The target is immunity protein 22 of a polymorphic toxin system from Bacillales.

Target sequence: MAIYYFLFEAIPHEDNPERKEYSGAFVNCWVNSSDVNFALKSATSYVNDQGWEIIDVDEQNIVNRERYEEDDELEESLDCFDQAVNLGISAIFYTWPYDD

Starting antibody Fv, numbered sequentially along each chain: VH: QVQLQQSDAELVKPGASVKISCKASGYPFDIGSMHWVKQKPEQGLEWIGYISFRFGEAKYNEKFKGKATLTADKSSSTAYMQLNSLTSEDSAVYFCKMGRRSYWGQGTTLTVSS VL: DIVMTQSQKFMSTSLGNRVSVTCKASQNIDKFLAWFQQKPGQSPKTLIYSASIRNSGVPDRFTGSGSGTDFTLTINNVQSEDLAEYFCQQFQDSTLTFGGGTKLEIK

The two are predicted to dock like this:
């Protein structure tokens, strides 16, 4: 078992109410998994269940806790890492509005 | 608007090094990563690697390990690619690409000539 | 490594016609495929992502289809400005593996 980290770009599904305000998101996803293929499948299902379609995989790595421990700006990411260790998966959505 | 602005074209001698920059502007992109792609005129596109703005960590295509070094400066939203030990095979147009709506830089032409 | 193959390097057509550019992946990549257009002297432009989703501002005469290993970009009612090279690209992982490209010529 390892913690896989994905950075996705995603767009809201046509029936997602957030489509009115947001044109896209970066999604940080941490997955406790036995291999990268299972991890990606789990992350994809999780993001789709939230009403978002993944359109790009921007980053993909196996990560450890030390990546996050000595940087105060990474406190939220560290919490998500620990949540994935304990509960299997965690994610943070960073959305942006439509361009004008 | 999101824009990726790359540094100017370079003409260099074999054996030299060059550092190409790519500055992101528009919304803050300190969460994403910058990918780099090589294009030769009669060869397709080759992925070089990416640099994570948030983590300062790079991932490389095996073919480019030792050739390319990817770094970033979060505070200026600028990514850098250093190419070492240049040969004529490194002559190409180099693009940066960021996955937020799949933006591409304008390209930086590198010419390695004796 | 995932290999992306575009078997047609060159295609020639006339204004108003329909063309299909094909792309094959060496393994199942689900819908994790993008199509790019690159006009001469320009940087690539994303047309389609997630196999079938048009990028903002892309005319609806461009359509993407397929999943798994076989993908198609269809251009209906070809216009003179469609003179370009078209690339597929997988994004099932964080590597950007590209097809070899298909150059479309307009007679």
């Amino acid at each position: 078992m390892a913690i896989y980290y994905f950075l996705f770009e995603a767009i809201p599904h046509e029936d997602n109410p957030e489509r009115k305000e947001y044109s896209g998101a970066f999604v940080n996803c941490w997955v406790n998994s036995s291999d990268v293929n299972f991890a990606l499948k789990s992350a994809t299902s999780y993001v789709n269940d939230q009403g978002w379609e993944i359109i790009d995989v921007d980053e993909q790595n196996i990560v450890n806790r030390e990546r996050y421990e000595e940087d105060d700006e990474l406190e939220e990411s560290l919490d998500c890492f620990d949540q994935a260790v304990n509960l299997g998966i965690s994610a943070i959505f960073y959305t942006w509005p439509y361009d004008d | 608007q999101v824009q990726l602005q790359q540094s100017d074209a370079e003409l260099v001698k074999p054996g030299a090094s060059v550092k190409i920059s790519c500055k992101a502007s528009g919304y803050p992109f300190d969460i994403g990563s910058m990918h780099w792609v090589k294009q030769k005129p009669e060869q397709g596109l080759e992925w070089i690697g990416y640099i994570s703005f948030r983590f300062g960590e790079a991932k490389y295509n095996e073919k480019f390990k030792g050739k390319a070094t990817l770094t970033a400066d979060k505070s200026s939203s600028t990514a850098y690619m250093q190419l070492n030990s240049l040969t004529s095979e490194d002559s190409a147009v180099y693009f940066c690409k960021m996955g937020r709506r799949s933006y591409w830089g304008q390209g930086t032409t590198l010419t390695v000539s004796s | 490594d995932i290999v992306m193959t575009q078997s047609q390097k060159f295609m020639s057509t006339s204004l108003g016609n329909r063309v299909s550019v094909t792309c094959k992946a060496s393994q199942n990549i689900d819908k994790f495929l993008a199509w790019f257009q690159q006009k001469p002297g320009q940087s690539p432009k994303t047309l389609i992502y997630s196999a079938s989703i048009r990028n903002s501002g892309v005319p609806d005469r461009f359509t993407g289809s397929g999943s798994g290993t076989d993908f198609t970009l269809t251009i209906n009612n070809v216009q003179s400005e469609d003179l370009a090279e078209y690339f597929c690209q997988q994004f099932q992982d964080s590597t950007l593996t590209f097809g070899g490209g298909t150059k479309l010529e307009i007679k």

All structures and effects on binding here come from a model's predictions, not from measurements.

The first mutant changes R to Q at heavy position 100 and S to R at heavy 102, both in CDR-H3. Computed binding stays about level, so neither is kept. Heavy R100 hydrogen-bonds through its backbone to target E9 and rests against target W96, whereas glutamine bonds to target D56. Heavy 102 only grazes target E9 either way.

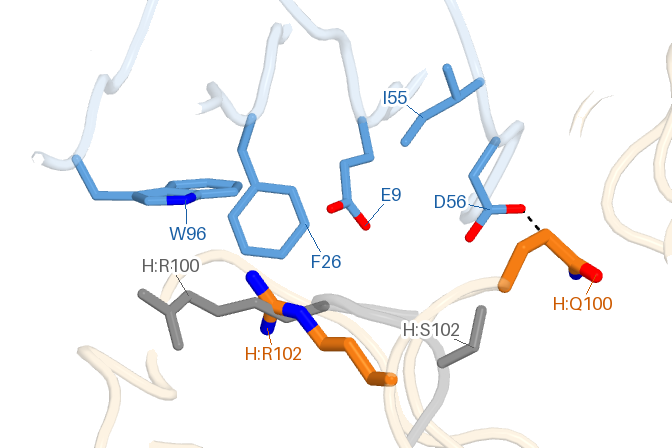
Heavy R to Q at 100 and S to R at 102 near target E9, D56 and W96, with old side chains (overlaid on the new pose) gray, new ones orange and target residues blue. Each close-up shows one of several predicted models, with close polar atoms joined by dashes; some don't hold up in repeat predictions, and the text doesn't count them.

Changing G to I at heavy 32 and H to N at heavy 35, both in CDR-H1, makes computed binding go down. Isoleucine adds packing against target L7 and F26, but asparagine loses the histidine's hydrogen bond to the target D58 backbone. That loss may outweigh the gain, and the parent sequence stays.

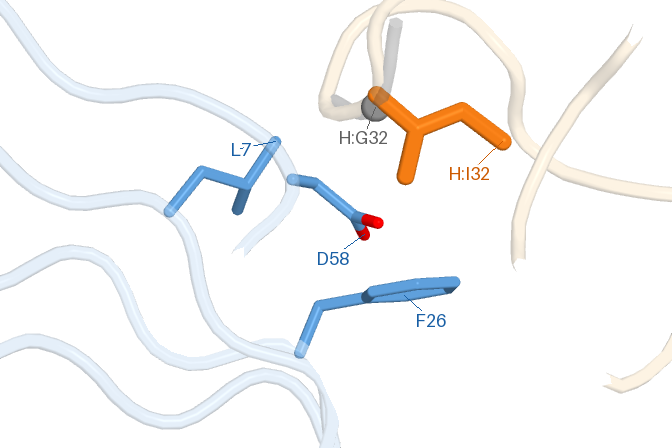
G to I at heavy 32, with target L7, F26 and D58.

R to L at heavy 101, in CDR-H3, is predicted to be tolerated, though it is not adopted. Here the residue holds target E9 through its backbone, which leucine does equally well.

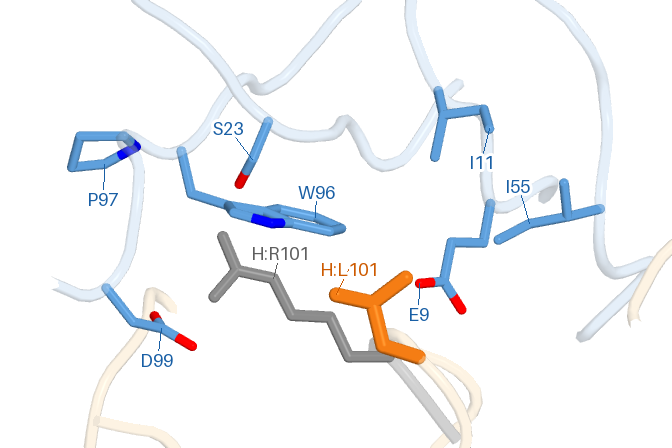
R to L at heavy 101, with target E9, I11 and I55.

Next come R to L at heavy 100 and L to R at light 96, in CDR-L3. Predicted affinity rises, and this mutant becomes the parent sequence. Heavy L100 keeps the backbone bond to target E9 and moves from target W96 onto I55 and D56. Light 96, previously without a steady contact, now forms salt bridges with target D56 and D58 and bonds to the V57 backbone. Heavy R101 also gains a salt bridge to target E9, while heavy K97 loses its own to D56. A positive charge between the aspartates plausibly helps, but the mutations share the credit.

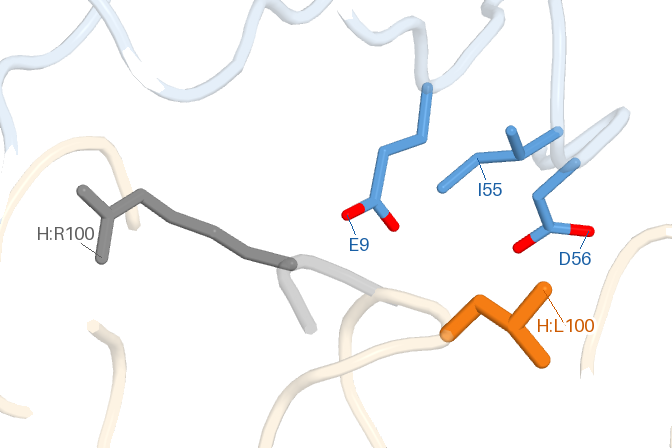
R to L at heavy 100, with target E9, I55 and D56 and the old binder overlaid on the new pose.

F to L at light 91, in CDR-L3, brings a predicted gain and is carried forward. Leucine gives up packing on target I55 but keeps contact with D56 and the backbone hydrogen bond to V57. The contacts don't explain the gain, though a smaller side chain may sit more easily against this strand.

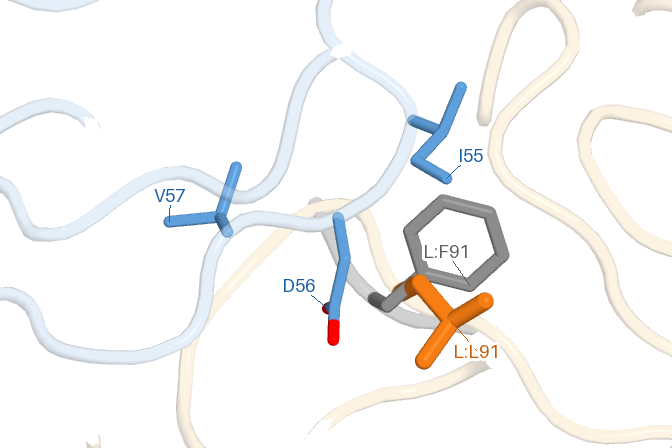
F to L at light 91, with target I55, D56 and V57.

With F to K at heavy 55, in CDR-H2, and Y to L at light framework position 49, computed binding goes down sharply. Heavy F55 nestles among target Y5, R67, Y68 and L74, and lysine replaces that packing with a positive charge beside R67. Light 49 loses its hold on target I11 and I55, and the pose shifts. Either change could be responsible.

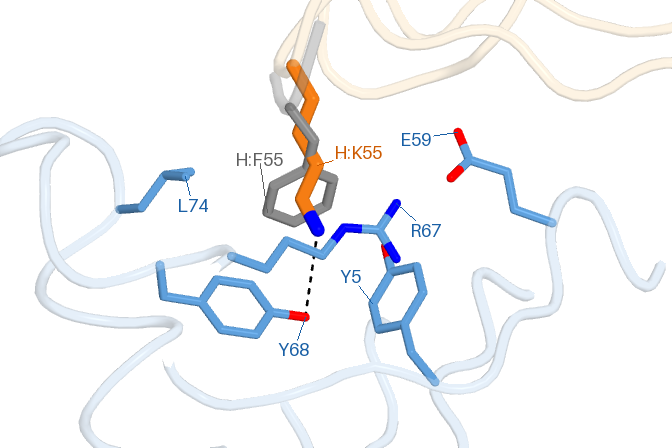
F to K at heavy 55, with target Y5, R67, Y68 and L74.

R to F at heavy 54 and F to L at heavy 55 leave predicted affinity about unchanged, and the parent sequence stands. Heavy 54 trades hydrogen bonds to target N28 and Y94 for packing on Y5, N28, W30 and S77. Heavy L55 still reaches target Y5 and Y68, so this patch appears to accept different hydrophobic arrangements.

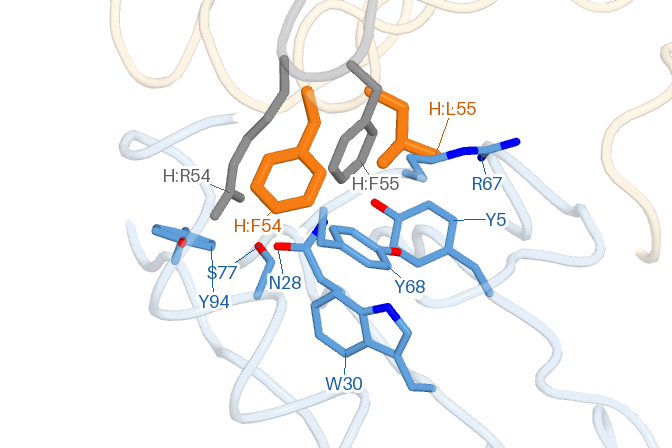
R to F at heavy 54 and F to L at heavy 55, with target Y5, N28, W30 and Y68.

Changing L back to R at heavy 100, along with R to Y at heavy 101, gives a large predicted loss. Heavy 100 leaves target I55 and D56 for W96. Tyrosine bonds to target S23 and, through its backbone, to E9, but lacks the salt bridge and the I55 packing. The loop probably needs some of what it gives up.

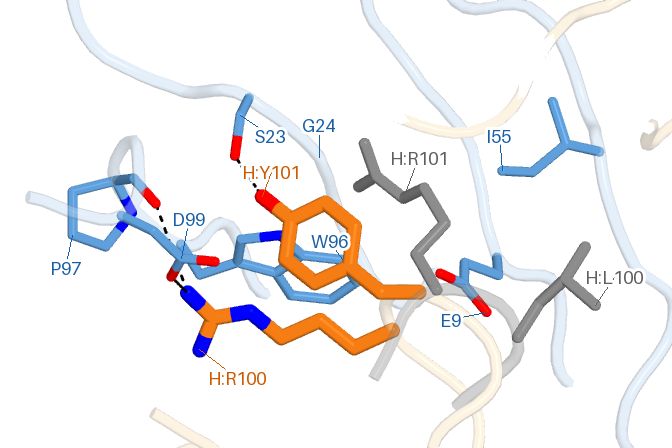
L to R at heavy 100 and R to Y at heavy 101, with target E9, S23, I55 and W96.

P to E at heavy 28, in CDR-H1, and L to Y at light 91 are together predicted to be very damaging. Glutamate keeps the proline's contacts with target F26 and W96 and adds Y94, putting charge on an aromatic surface. Tyrosine packs on target I55 and bonds to its backbone, but the backbone bond to V57 disappears. Both could cost something.

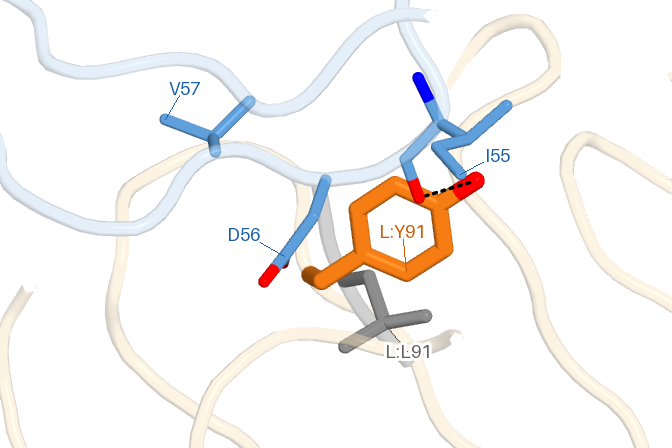
L to Y at light 91, with target I55, D56 and V57.

Predicted affinity falls steeply with S to G at heavy 33, in CDR-H1, and D to E at light 93, in CDR-L3. Heavy S33 hydrogen-bonds to target D58 and E59, while glycine makes no lasting contact. Light 93 only brushed target V57 and Q60 to begin with, so the missing serine is the likelier cause.

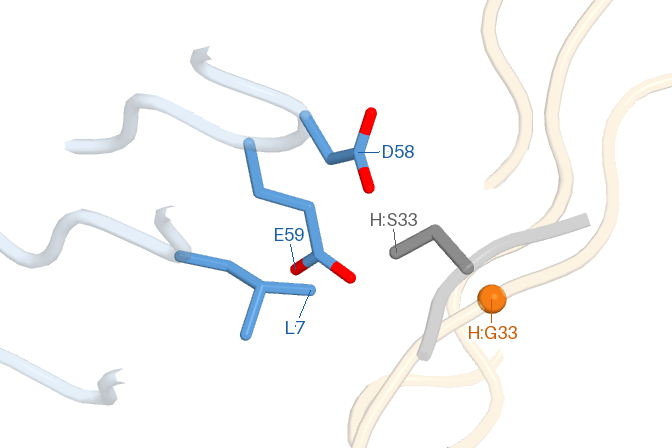
S to G at heavy 33, with target L7, D58 and E59.

Y to V at heavy 27, in CDR-H1, and K to R at light 31, in CDR-L1, make little difference to computed binding and are not kept. Valine loses most of the packing against target W96, while arginine gains a salt bridge to target E53. The effects may cancel, or both may be minor.

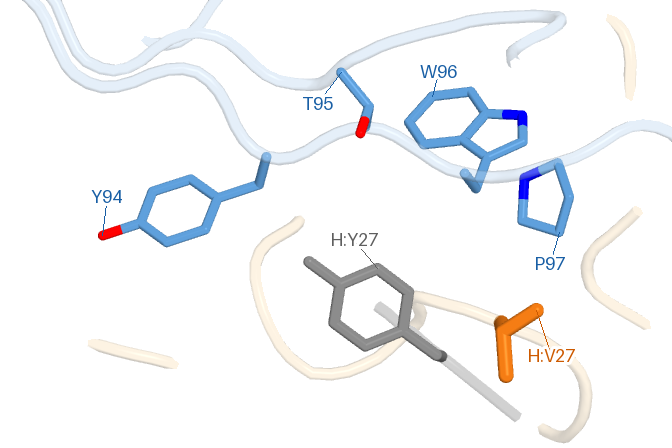
Y to V at heavy 27, with target W96 and P97.

Another mutant pairs G to S at heavy 32 with R to L at heavy 101, for a large predicted loss. Serine touches target F26. Leucine keeps target I55 but loses the E9 salt bridge and the bond to the S23 backbone, and light R96 lets go of target D58. This leucine was tolerated before heavy R101 had those contacts, so the arginine may now matter more. Crowding at heavy 32 is also possible.

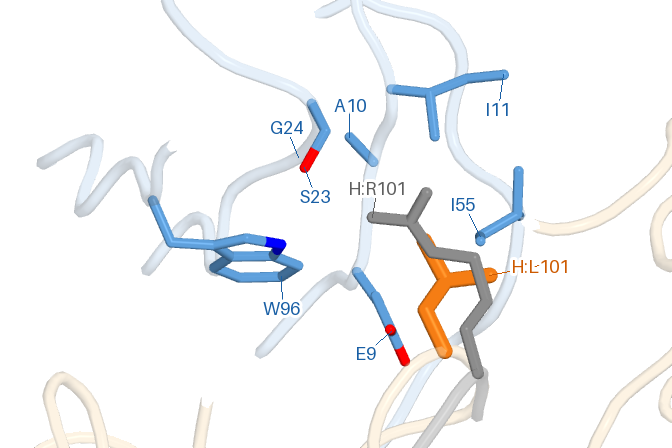
R to L at heavy 101, with target E9, S23 and I55.

S to Q at heavy 33 and L to P at heavy 100 send computed binding far down. Glutamine still bonds to target E59, but the backbone bond to D58 goes. Proline, lacking an amide hydrogen, loses the backbone bond to target E9 as well as the I55 packing. Heavy H35 and Y50 shed hydrogen bonds too, suggesting a wider misfit.

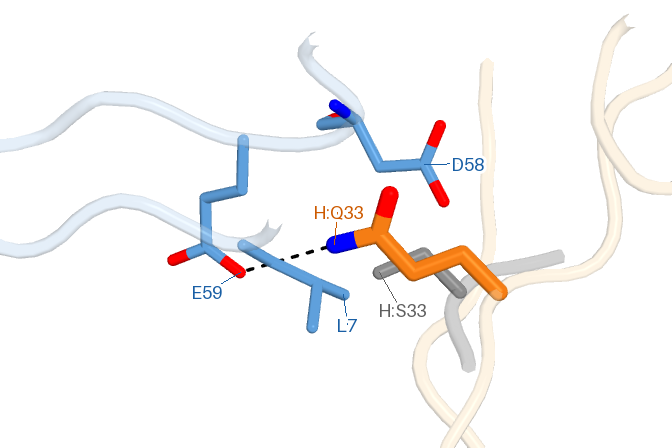
S to Q at heavy 33, with target L7, D58 and E59.

R to Q at heavy 54 with D to S at light 93 is predicted to be advantageous, and both enter the parent sequence. Glutamine keeps the hydrogen bond to target N28 and drops Y94, while light 93 remains marginal to target V57 and Q60. No new contact accounts for the gain. Removing a negative charge near an acidic strand might help, as might the shorter, neutral side chain at heavy 54.

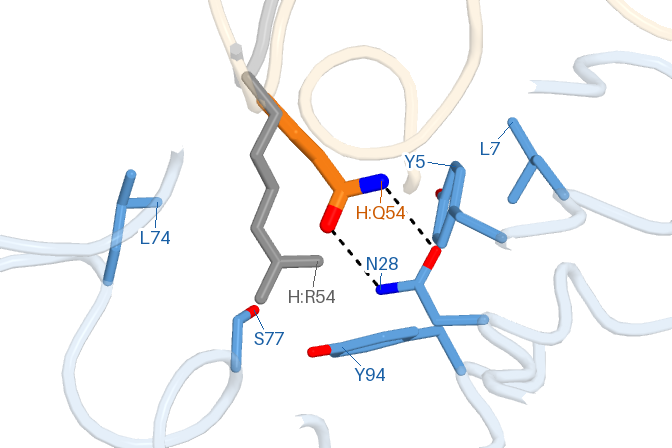
R to Q at heavy 54, with target N28, S77 and Y94.

With F to R at heavy 55 and R to N at heavy 101, predicted affinity falls drastically. The model can no longer place the antibody reliably, so the new contacts are unknown. The mutant removes both the ring lying against target Y5, R67, Y68 and L74 and the charge paired with target E9.

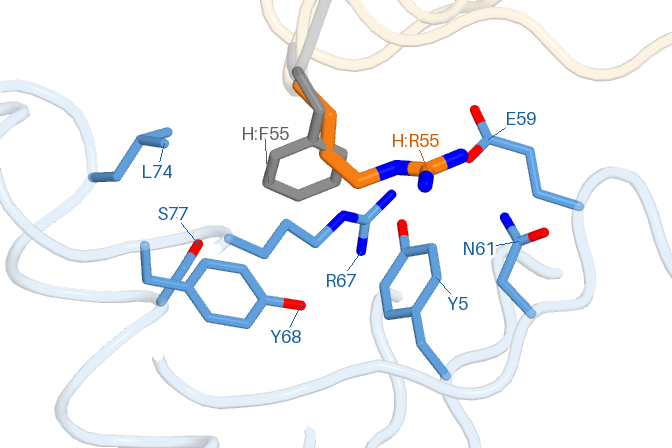
F to R at heavy 55, overlaid on the parent sequence's pose, with target Y5, R67, Y68 and L74.

Returning L to F at light 91 makes computed binding go down. The ring packs on target I55, D56 and V57, but the backbone bond to V57 is lost, and heavy L100 loses target E9 and I55. This second single-site comparison again favors leucine, perhaps because the ring crowds neighboring contacts.

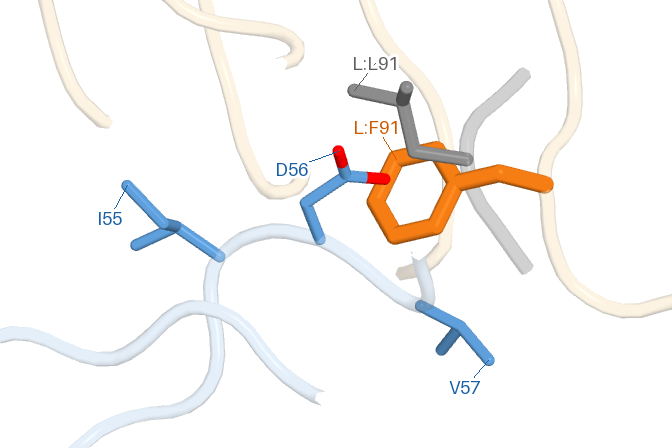
L to F at light 91, with target I55, D56 and V57.

G to L at heavy 99, in CDR-H3, is predicted to be neutral and is left out. Leucine packs against target E9, F26 and W96 where glycine made little contact. There seems to be room here, but filling it brings no clear reward.

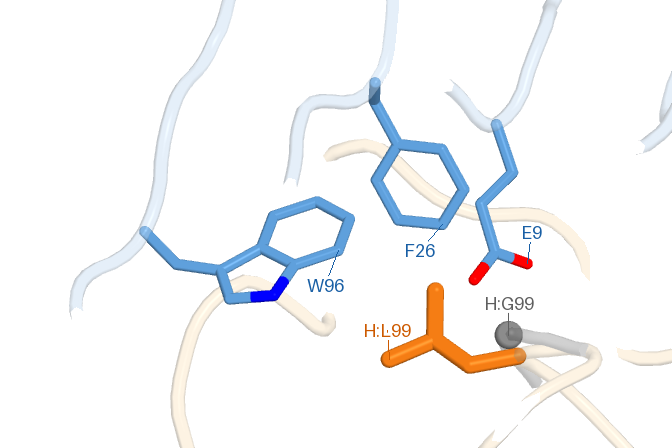
G to L at heavy 99, with target E9, F26 and W96.

L to M at light 91 and R to Y at light 96 produce a large predicted loss. Methionine only skims target D56 and V57. Tyrosine bonds to the backbone of target V57 and D58 but cannot replace the salt bridges, and heavy S33 and H35 lose hydrogen bonds to D58. The acidic strand likely misses the positive charge, although methionine may contribute.

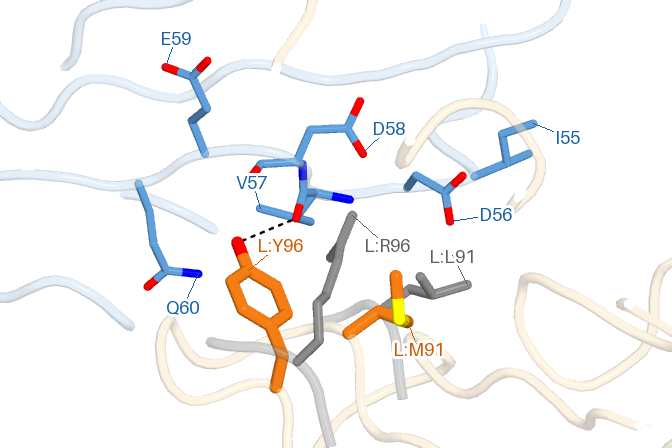
L to M at light 91 and R to Y at light 96, with target D56, V57 and D58.

The best design overall carries heavy Q54 and L100 with light L91, S93 and R96. Its modelled interface is confident and its computed binding is far above the start: VH: QVQLQQSDAELVKPGASVKISCKASGYPFDIGSMHWVKQKPEQGLEWIGYISFQFGEAKYNEKFKGKATLTADKSSSTAYMQLNSLTSEDSAVYFCKMGLRSYWGQGTTLTVSS VL: DIVMTQSQKFMSTSLGNRVSVTCKASQNIDKFLAWFQQKPGQSPKTLIYSASIRNSGVPDRFTGSGSGTDFTLTINNVQSEDLAEYFCQQLQSSTRTFGGGTKLEIK

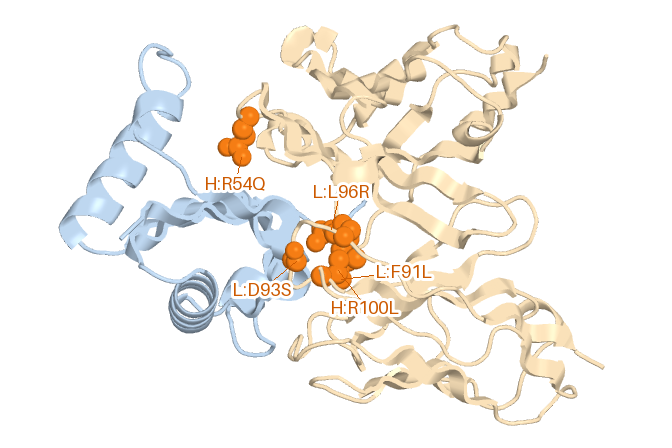
The final complex, with the target pale blue, the binder pale orange and side chains that differ from the start as orange spheres.

The predictions favor a binder that grips the acidic target strand from I55 to E59. That means arginine at light 96 for target D56 and D58, serine at heavy 33 and histidine at heavy 35 for hydrogen bonds to D58, and leucine rather than an aromatic ring at light 91. Heavy L100 and R101 together cover target I55 and hold E9 through a backbone bond and a salt bridge. The patch around target Y5 and Y68 suits a hydrophobic residue at heavy 55, with neutral glutamine beside it at heavy 54, while heavy P28 and I31 cover target F26.

The predictions argue against positive charge at heavy 55, replacing heavy G32 or S33, proline at heavy 100, and removing the arginines once they are paired with target acids. Those warnings come from double mutants, so individual blame is uncertain. Extra packing alone, as at heavy 99 or light 91, earns no predicted gain.